Designing a nanobody against a Dyadobacter nucleotidyltransferase domain-containing protein

How can one small binding face cover greasy side chains while satisfying the charged and polar groups around them? This site on a nucleotidyltransferase domain-containing protein from Dyadobacter poses that problem, mixing methionine, isoleucine and aromatic residues with lysine, arginine and exposed backbone. All structures and binding effects described here are computed predictions, not measurements.

Target sequence: MSNRKIPESVARLTEDFITHVDKLHGERLDKVILYGSYARGEERIDSDVDYLVILNDDEIRTFKEISNLSPVTFELSIQYSVSVSAIPVSKSKFMQEWSPLYHNVRNEGIVI

Starting nanobody: EVQLVESGGGLVQAGGSLRLSCVASGISLKDYALAWYRQPPGNERDWVATIWLDDTEYADSVKGRFTVSRDNAKNTLYLQMNSLEPEDTATYYCWDFNDEIWGQGTLVTVSS

Here is the predicted structure of the unmutated complex.
């Protein structure tokens, strides 16, 4: 995980994102992690703001959970004039599996 | 250079306990995703347990019997194995998800 701070440009967006997903998931929510160019400090004006939403469920239906997050990411994208991306994963799968995404999150991600 | 060295394997009677250690050098493991895998004789390497931040996950076959932990001061990953069964016989490896590095392994033999 990275020791970098959340960029000022997305600090309020990130606070709002956490508030929305906390309401949406409640006790299912484990962590939110900022990753990608904003987490690396390499963002450009057209960069996505990328969040990983880690859920306590043993298994999740990824497309269903993306659909559940879509109203949140859509609303915030409009409000902050930036593309917001959110990928839900189960904590169990994140901790067991390797993928290029999980590798990057583990190395560059900022825990919110 | 990152190195992982496992130790603590040996011969133990069924029902017994054993603690494995994995000492890392060249990095701090504090924020890393670290796992134990095991390779039973003549079989593939199977996931056993992962520790990431303050979270732990276990394979169903070891839940309640094995405990993964970390000592940051010693830069060491542990696997406490209780209520050992002959089916736990394997070479045990530590794995660093962040650097994608295996240790050399330590053999555990559980006799009936």

Numbering runs sequentially along each chain rather than following an antibody scheme. Every change is made in the binder, whose variable loops are CDR1, CDR2 and CDR3. The starting nanobody is the first running best.

1. Binder Asn98, in CDR3, hydrogen-bonds to target Asn107 and the backbone of target Arg106. Is predicted binding enhanced by changing asparagine 98 to glycine? Result: No, it is greatly diminished. The mutant has no reliable placement on the target, plausibly because glycine removes the bonding amide and makes the loop more flexible.

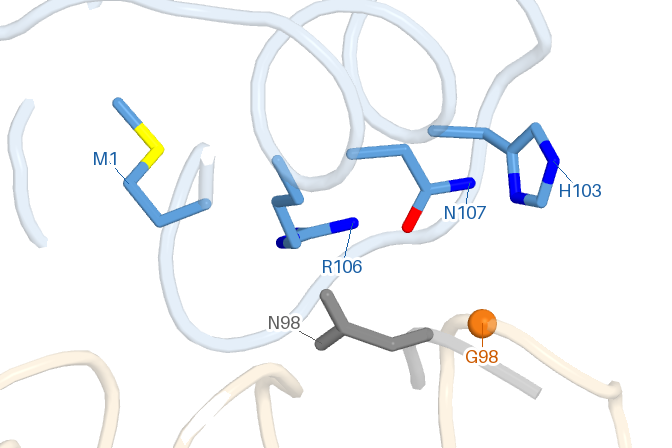
Asparagine 98 to glycine, with the old side chain gray, the new residue orange, and target residues including Arg106 and Asn107 blue. These views use one predicted model apiece and draw its polar contacts as dashes; some don't hold up in repeat predictions, and the text doesn't count them.

2. In CDR3, binder Phe97 rests against target Gln96 and Arg106, while binder Asp99 makes no lasting contact. Would one anticipate weaker predicted binding from phenylalanine 97 to proline with aspartate 99 to arginine? Result: Yes, far weaker binding is predicted. No dependable complex emerges; the lost aromatic ring, a constrained backbone or the reversed charge could be responsible.

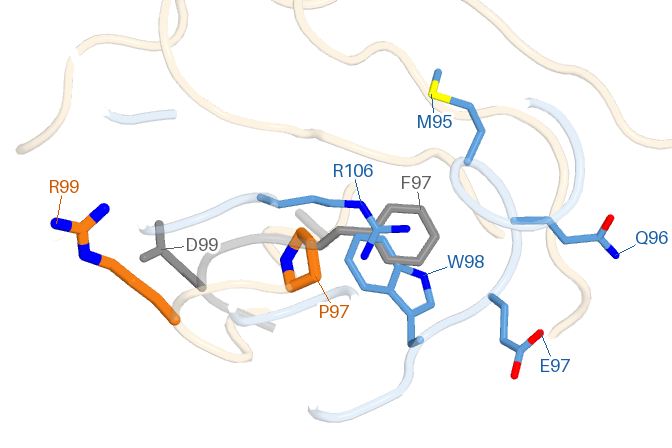
Phenylalanine 97 to proline and aspartate 99 to arginine, with target Gln96 and Arg106.

3. Binder Glu57, in CDR2, lies against target Ser92 and Met95. How does glutamate 57 to tyrosine look for binding, together with phenylalanine 97 to histidine beside target Gln96 and Arg106? Result: Poor; predicted binding deteriorates sharply. The binder's position becomes uncertain. Tyrosine may be too bulky or histidine too polar.

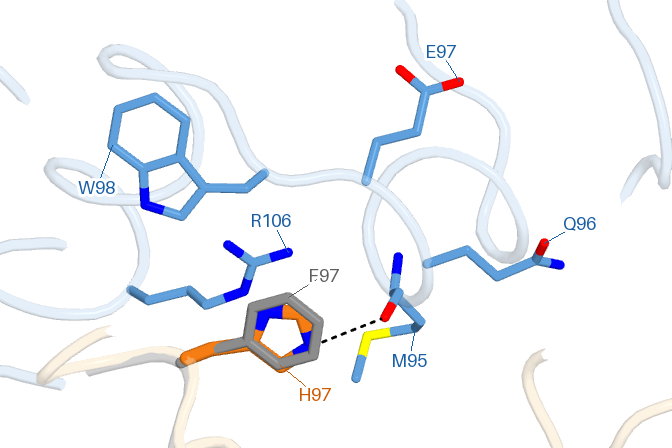
Phenylalanine 97 to histidine, with target Gln96, Trp98 and Arg106.

4. Binder Phe97 and Asn98 together touch target Gln96, Arg106 and Asn107. In the model, does phenylalanine 97 to proline with asparagine 98 to serine tighten or loosen the complex? Result: It loosens the modelled complex. No clear binding geometry remains, probably because both ring and amide are gone. The contacts do not explain why the setback is smaller than with glycine 98 alone.

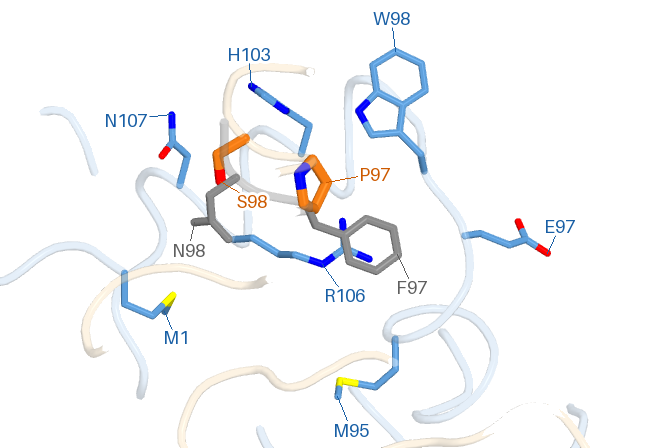
Phenylalanine 97 to proline and asparagine 98 to serine, with target Trp98, Arg106 and Asn107.

5. In CDR2, binder Thr50 hydrogen-bonds to the backbone of target Met95, and binder Asp55 forms salt bridges with target Lys31 and Lys91. Is predicted binding enhanced by threonine 50 to valine with aspartate 55 to glutamate? Result: No, it falls steeply. The mutant cannot be placed with confidence. Valine lacks the bonding hydroxyl, and the longer glutamate may misplace its charge; either could matter.

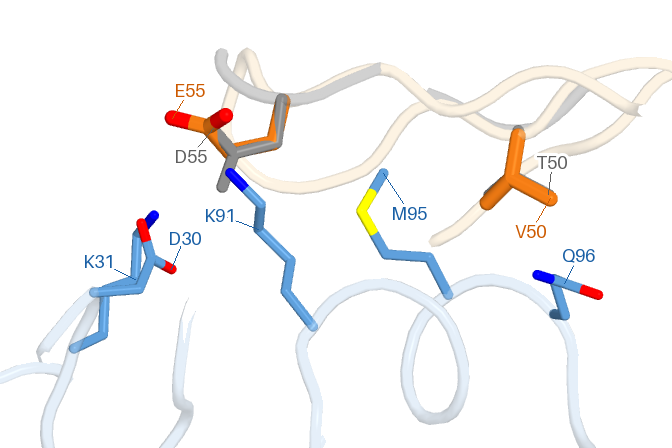
Threonine 50 to valine and aspartate 55 to glutamate, overlaid on the earlier pose, with target Lys31, Lys91 and Met95.

6. Binder Asp55 pairs with the target lysines, and binder Phe97 meets target Gln96 and Arg106. Would one anticipate weaker modelled binding from aspartate 55 to asparagine with phenylalanine 97 to threonine? Result: Yes, much weaker binding is predicted. The bound arrangement is unresolved, perhaps through loss of the charge, the ring or both.

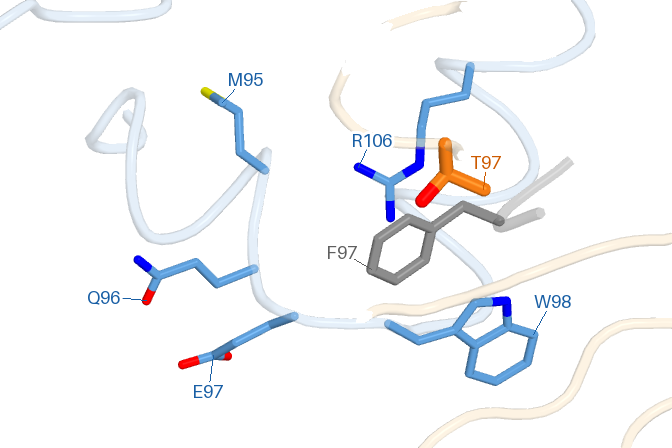
Phenylalanine 97 to threonine, with target Gln96, Trp98 and Arg106.

7. Binder Glu57 touches target Ser92 and Met95, and binder Phe97 touches target Gln96 and Arg106. How does glutamate 57 to asparagine with phenylalanine 97 to serine look? Result: Poor; modelled binding deteriorates severely. No trustworthy fit appears. Serine probably covers too little surface, though its effect is not isolated.

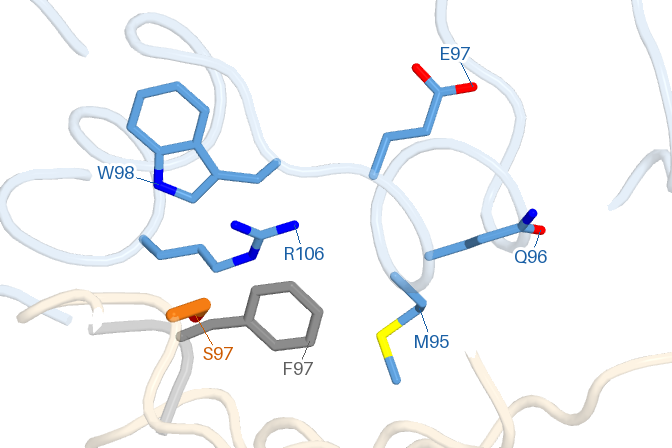
Phenylalanine 97 to serine, with target Gln96, Trp98 and Arg106.

8. The ring of binder Phe97 lies against target Gln96 and Arg106. Does phenylalanine 97 to leucine, on its own, tighten or loosen the modelled complex? Result: It is predicted to loosen the complex, leaving the binder's orientation in doubt. Leucine is also hydrophobic, which suggests that size or a flat face matters here beyond greasiness.

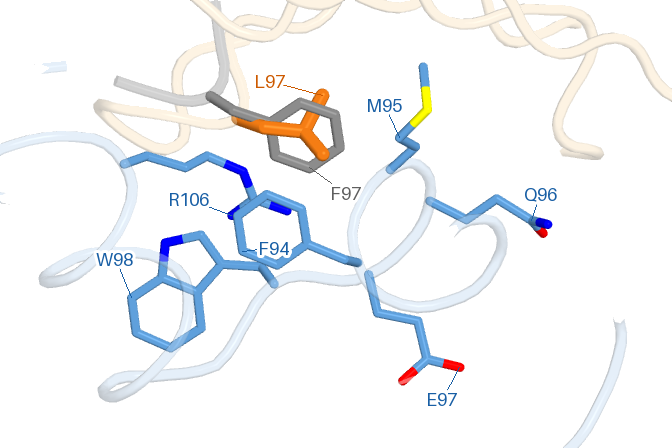
Phenylalanine 97 to leucine, with target Gln96, Trp98 and Arg106.

9. Binder Thr50 and Asp55 both touch target Met95, the aspartate also pairing with target lysines. Is predicted binding enhanced by threonine 50 to arginine with aspartate 55 to tyrosine? Result: No, it is greatly diminished. No convincing complex forms in the model. The larger residues may crowd target Met95 while sacrificing the hydrogen bond and salt bridges.

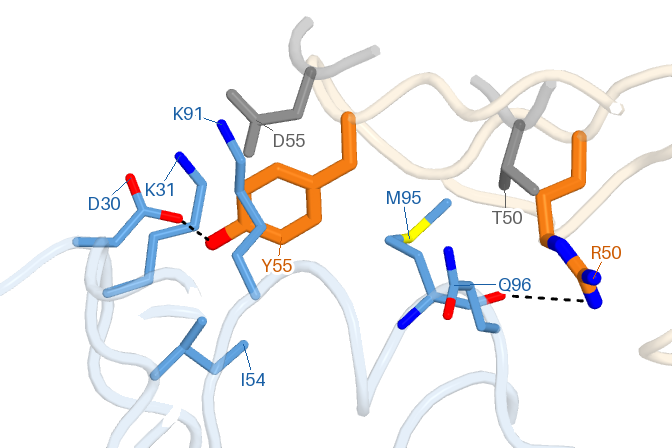
Threonine 50 to arginine and aspartate 55 to tyrosine, with target Lys31, Lys91 and Met95.

10. Binder Phe97 contacts target Gln96 and Arg106. Would one anticipate weaker predicted binding from phenylalanine 97 to tryptophan? Result: No, better binding is predicted, and this mutant becomes the running best. Tryptophan keeps those contacts and adds target Glu97 and Trp98. Its broader ring system probably covers surface that phenylalanine cannot reach.

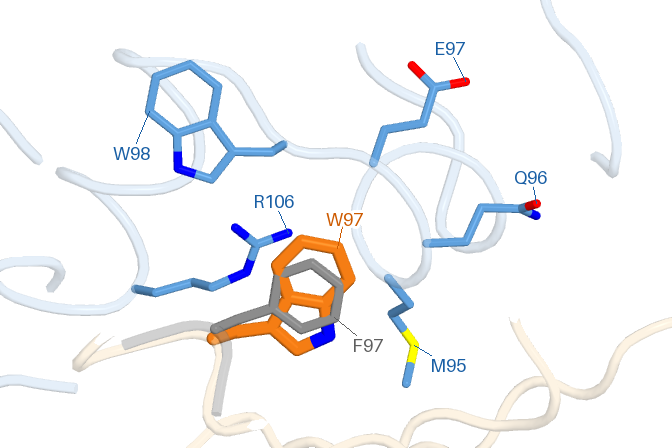
Phenylalanine 97 to tryptophan, with target Gln96, Glu97, Trp98 and Arg106.

11. Binder Lys30, in CDR1, has no regular partner, while binder Glu57 touches target Ser92 and Met95. How does lysine 30 to glutamate with glutamate 57 to alanine look? Result: Promising: predicted binding improves, and both changes join the running best. Binder Ala57 touches only target Met95, and binder Glu30 remains unengaged. A small nonpolar group may suit the methionine, but the contacts do not establish which change helps.

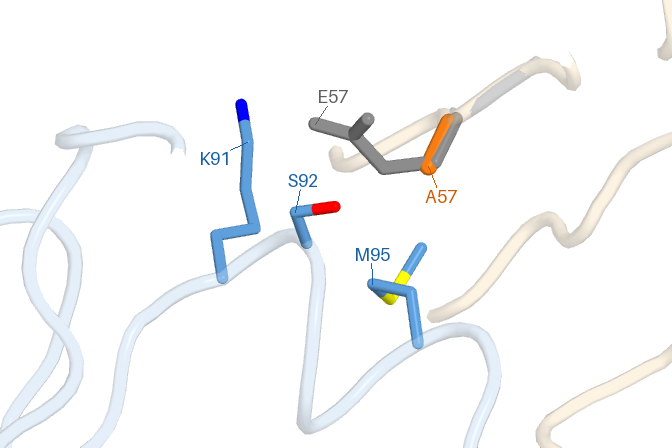
Glutamate 57 to alanine, with target Lys91, Ser92 and Met95.

12. Binder Asn98 hydrogen-bonds with target Asn107 and the backbone of target Arg106. Does asparagine 98 to aspartate tighten or loosen the modelled complex? Result: It loosens the modelled complex drastically, and no reliable placement survives. Aspartate has nearly the same shape but a charged side chain that cannot donate hydrogen bonds, so a neutral donor is probably needed.

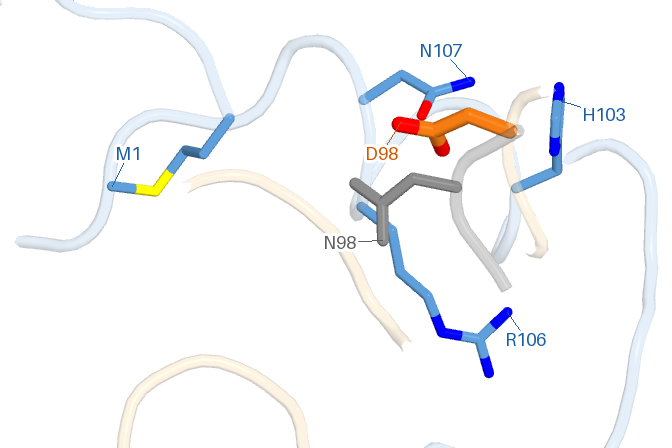
Asparagine 98 to aspartate, with target His103, Arg106 and Asn107.

13. In the running best, binder Asp31 in CDR1 grazes target Met1, and binder Asp54 in CDR2 forms a salt bridge with target Lys31. Is predicted binding enhanced by aspartate 31 to asparagine with aspartate 54 to glutamate? Result: Yes, and both changes are carried forward. Binder Asn31 rests on target Met1, shares a backbone-to-backbone hydrogen bond with it, and hydrogen-bonds to target Asn3. Binder Glu54 holds no persistent contact. The new bonds may outweigh the lost bridge, although neither change is tested alone.

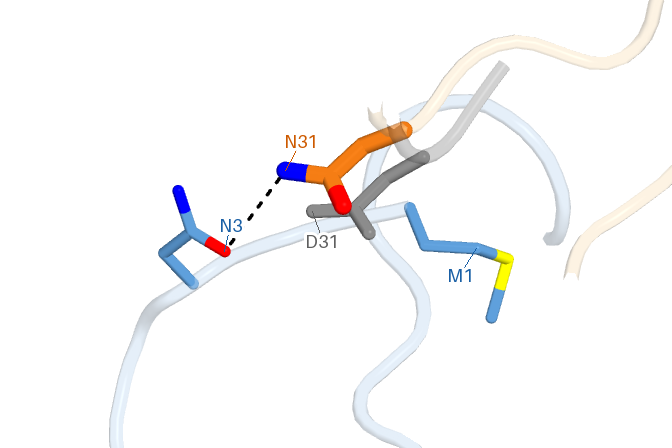
Aspartate 31 to asparagine, with target Met1 and Asn3.

14. Binder Trp97 spans target Gln96, Glu97, Trp98 and Arg106. Would one anticipate weaker computed binding from tryptophan 97 to valine? Result: Yes, far weaker binding is predicted. Valine only brushes that patch. Binder Trp52 gains contact with target Arg106, but it and binder Leu53 lose target Lys31, and binder Asn31 no longer rests on target Met1. Removing the large ring apparently shifts the whole interface.

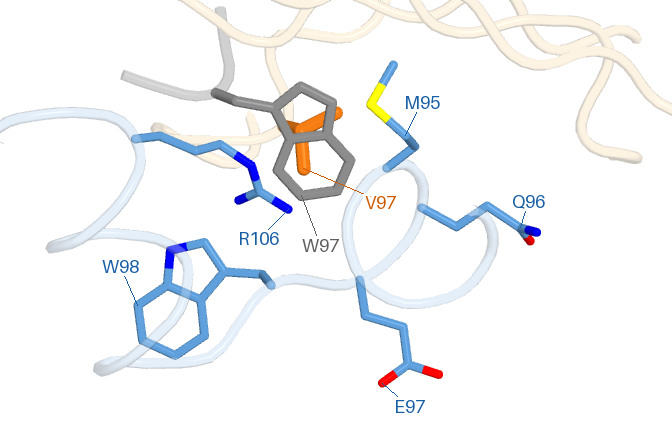
Tryptophan 97 to valine, with target Gln96, Glu97, Trp98 and Arg106.

15. Binder Asp55 bridges target Lys31 and Lys91, while binder Asn98 bonds to target Arg106 and Asn107. How does aspartate 55 to glycine with asparagine 98 to tyrosine look? Result: Poor; predicted binding deteriorates greatly. The model finds no settled arrangement, plausibly because both loops lose polar anchors.

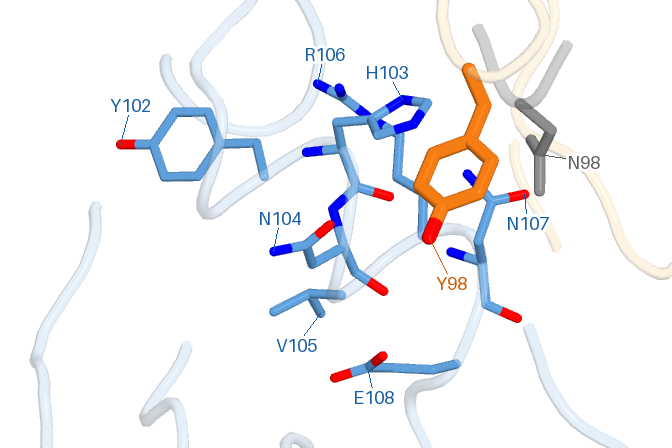
Asparagine 98 to tyrosine, overlaid on the earlier pose, with target His103, Arg106 and Asn107.

16. In CDR2, binder Thr50 bonds to the backbone of target Met95, and binder Leu53 leans on target Met1 and Lys31. Does threonine 50 to phenylalanine with leucine 53 to valine tighten or loosen the modelled complex? Result: It is predicted to loosen the complex greatly, leaving the geometry uncertain. Every replacement tried at position 50 removes the hydroxyl, a possible common cause, but each comes with another change.

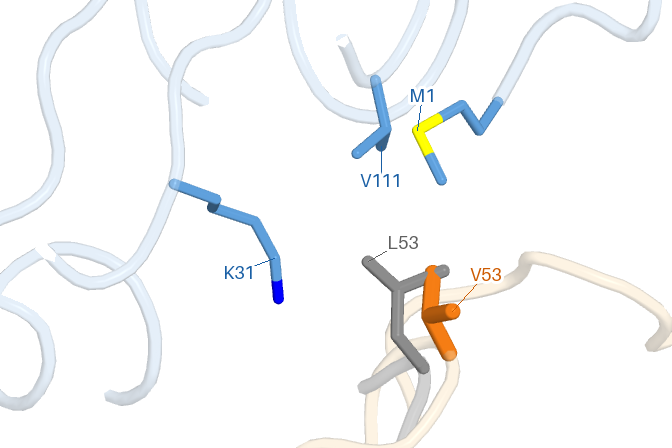
Leucine 53 to valine, with target Met1, Lys31 and Val111.

17. Binder Ala33, in CDR1, touches target Arg106, and binder Ile51, in CDR2, skims target Met95. Is predicted binding enhanced by alanine 33 to leucine with isoleucine 51 to glutamate? Result: No, it is sharply diminished. Leucine adds target Phe94 and Met95, while glutamate finds no stable partner. Binder Asn31 loses its packing against target Met1, as does binder Asp55 against target Lys91 and Met95. Leucine may wedge the surfaces apart, or the new charge may disturb CDR2.

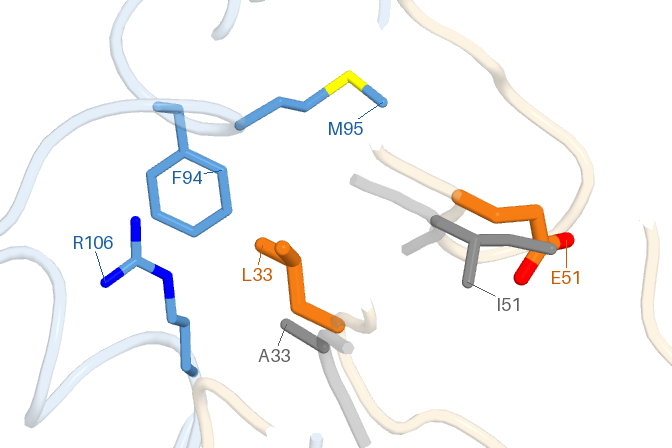
Alanine 33 to leucine and isoleucine 51 to glutamate, with target Phe94, Met95 and Arg106.

The overall best is mutant 13, which has a confidently modelled interface and is predicted to bind far better than the start. It carries lysine 30 to glutamate, aspartate 31 to asparagine, aspartate 54 to glutamate, glutamate 57 to alanine and phenylalanine 97 to tryptophan.

Final sequence: EVQLVESGGGLVQAGGSLRLSCVASGISLENYALAWYRQPPGNERDWVATIWLEDTAYADSVKGRFTVSRDNAKNTLYLQMNSLEPEDTATYYCWDWNDEIWGQGTLVTVSS

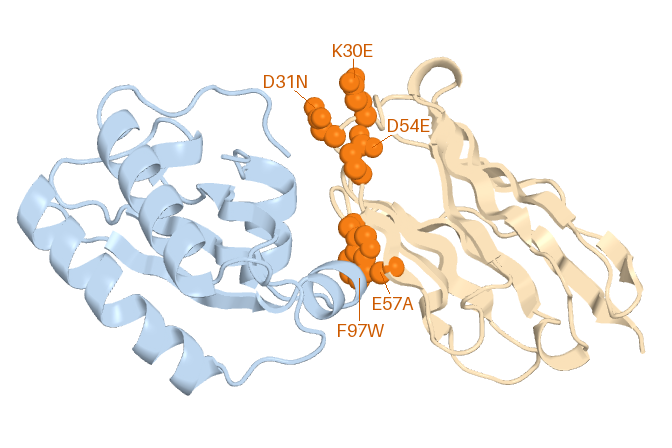
The final complex, with the target pale blue, the binder pale orange, and side chains that differ from the start as orange spheres.

What does this target want from a binder? The predictions most clearly favor a large aromatic side chain at binder position 97, with tryptophan covering target Gln96 through Trp98 and Arg106, and a neutral amide at binder position 98, bonding to target Arg106 and Asn107. Single changes support both preferences.

Paired changes suggest keeping the small hydroxyl side chain of binder Thr50 at target Met95 and the short acid of binder Asp55 at target Lys31 and Lys91. With the same caution, the predictions favor binder Asn31 at the target's amino terminus and the small binder Ala57 beside target Met95. Binder Trp52 covers the hydrophobic patch around target Ile33, Ile54, Phe94 and Met95, binder Trp47 meets target Gln96, and binder Glu100 hydrogen-bonds to target Trp98 and His103, although no mutant tests these positions.

The predictions disfavor shrinking binder position 97 or replacing the amide at 98 and, less certainly, adding bulk at 33 or 50, adding charge at 51, or altering the aspartate at 55.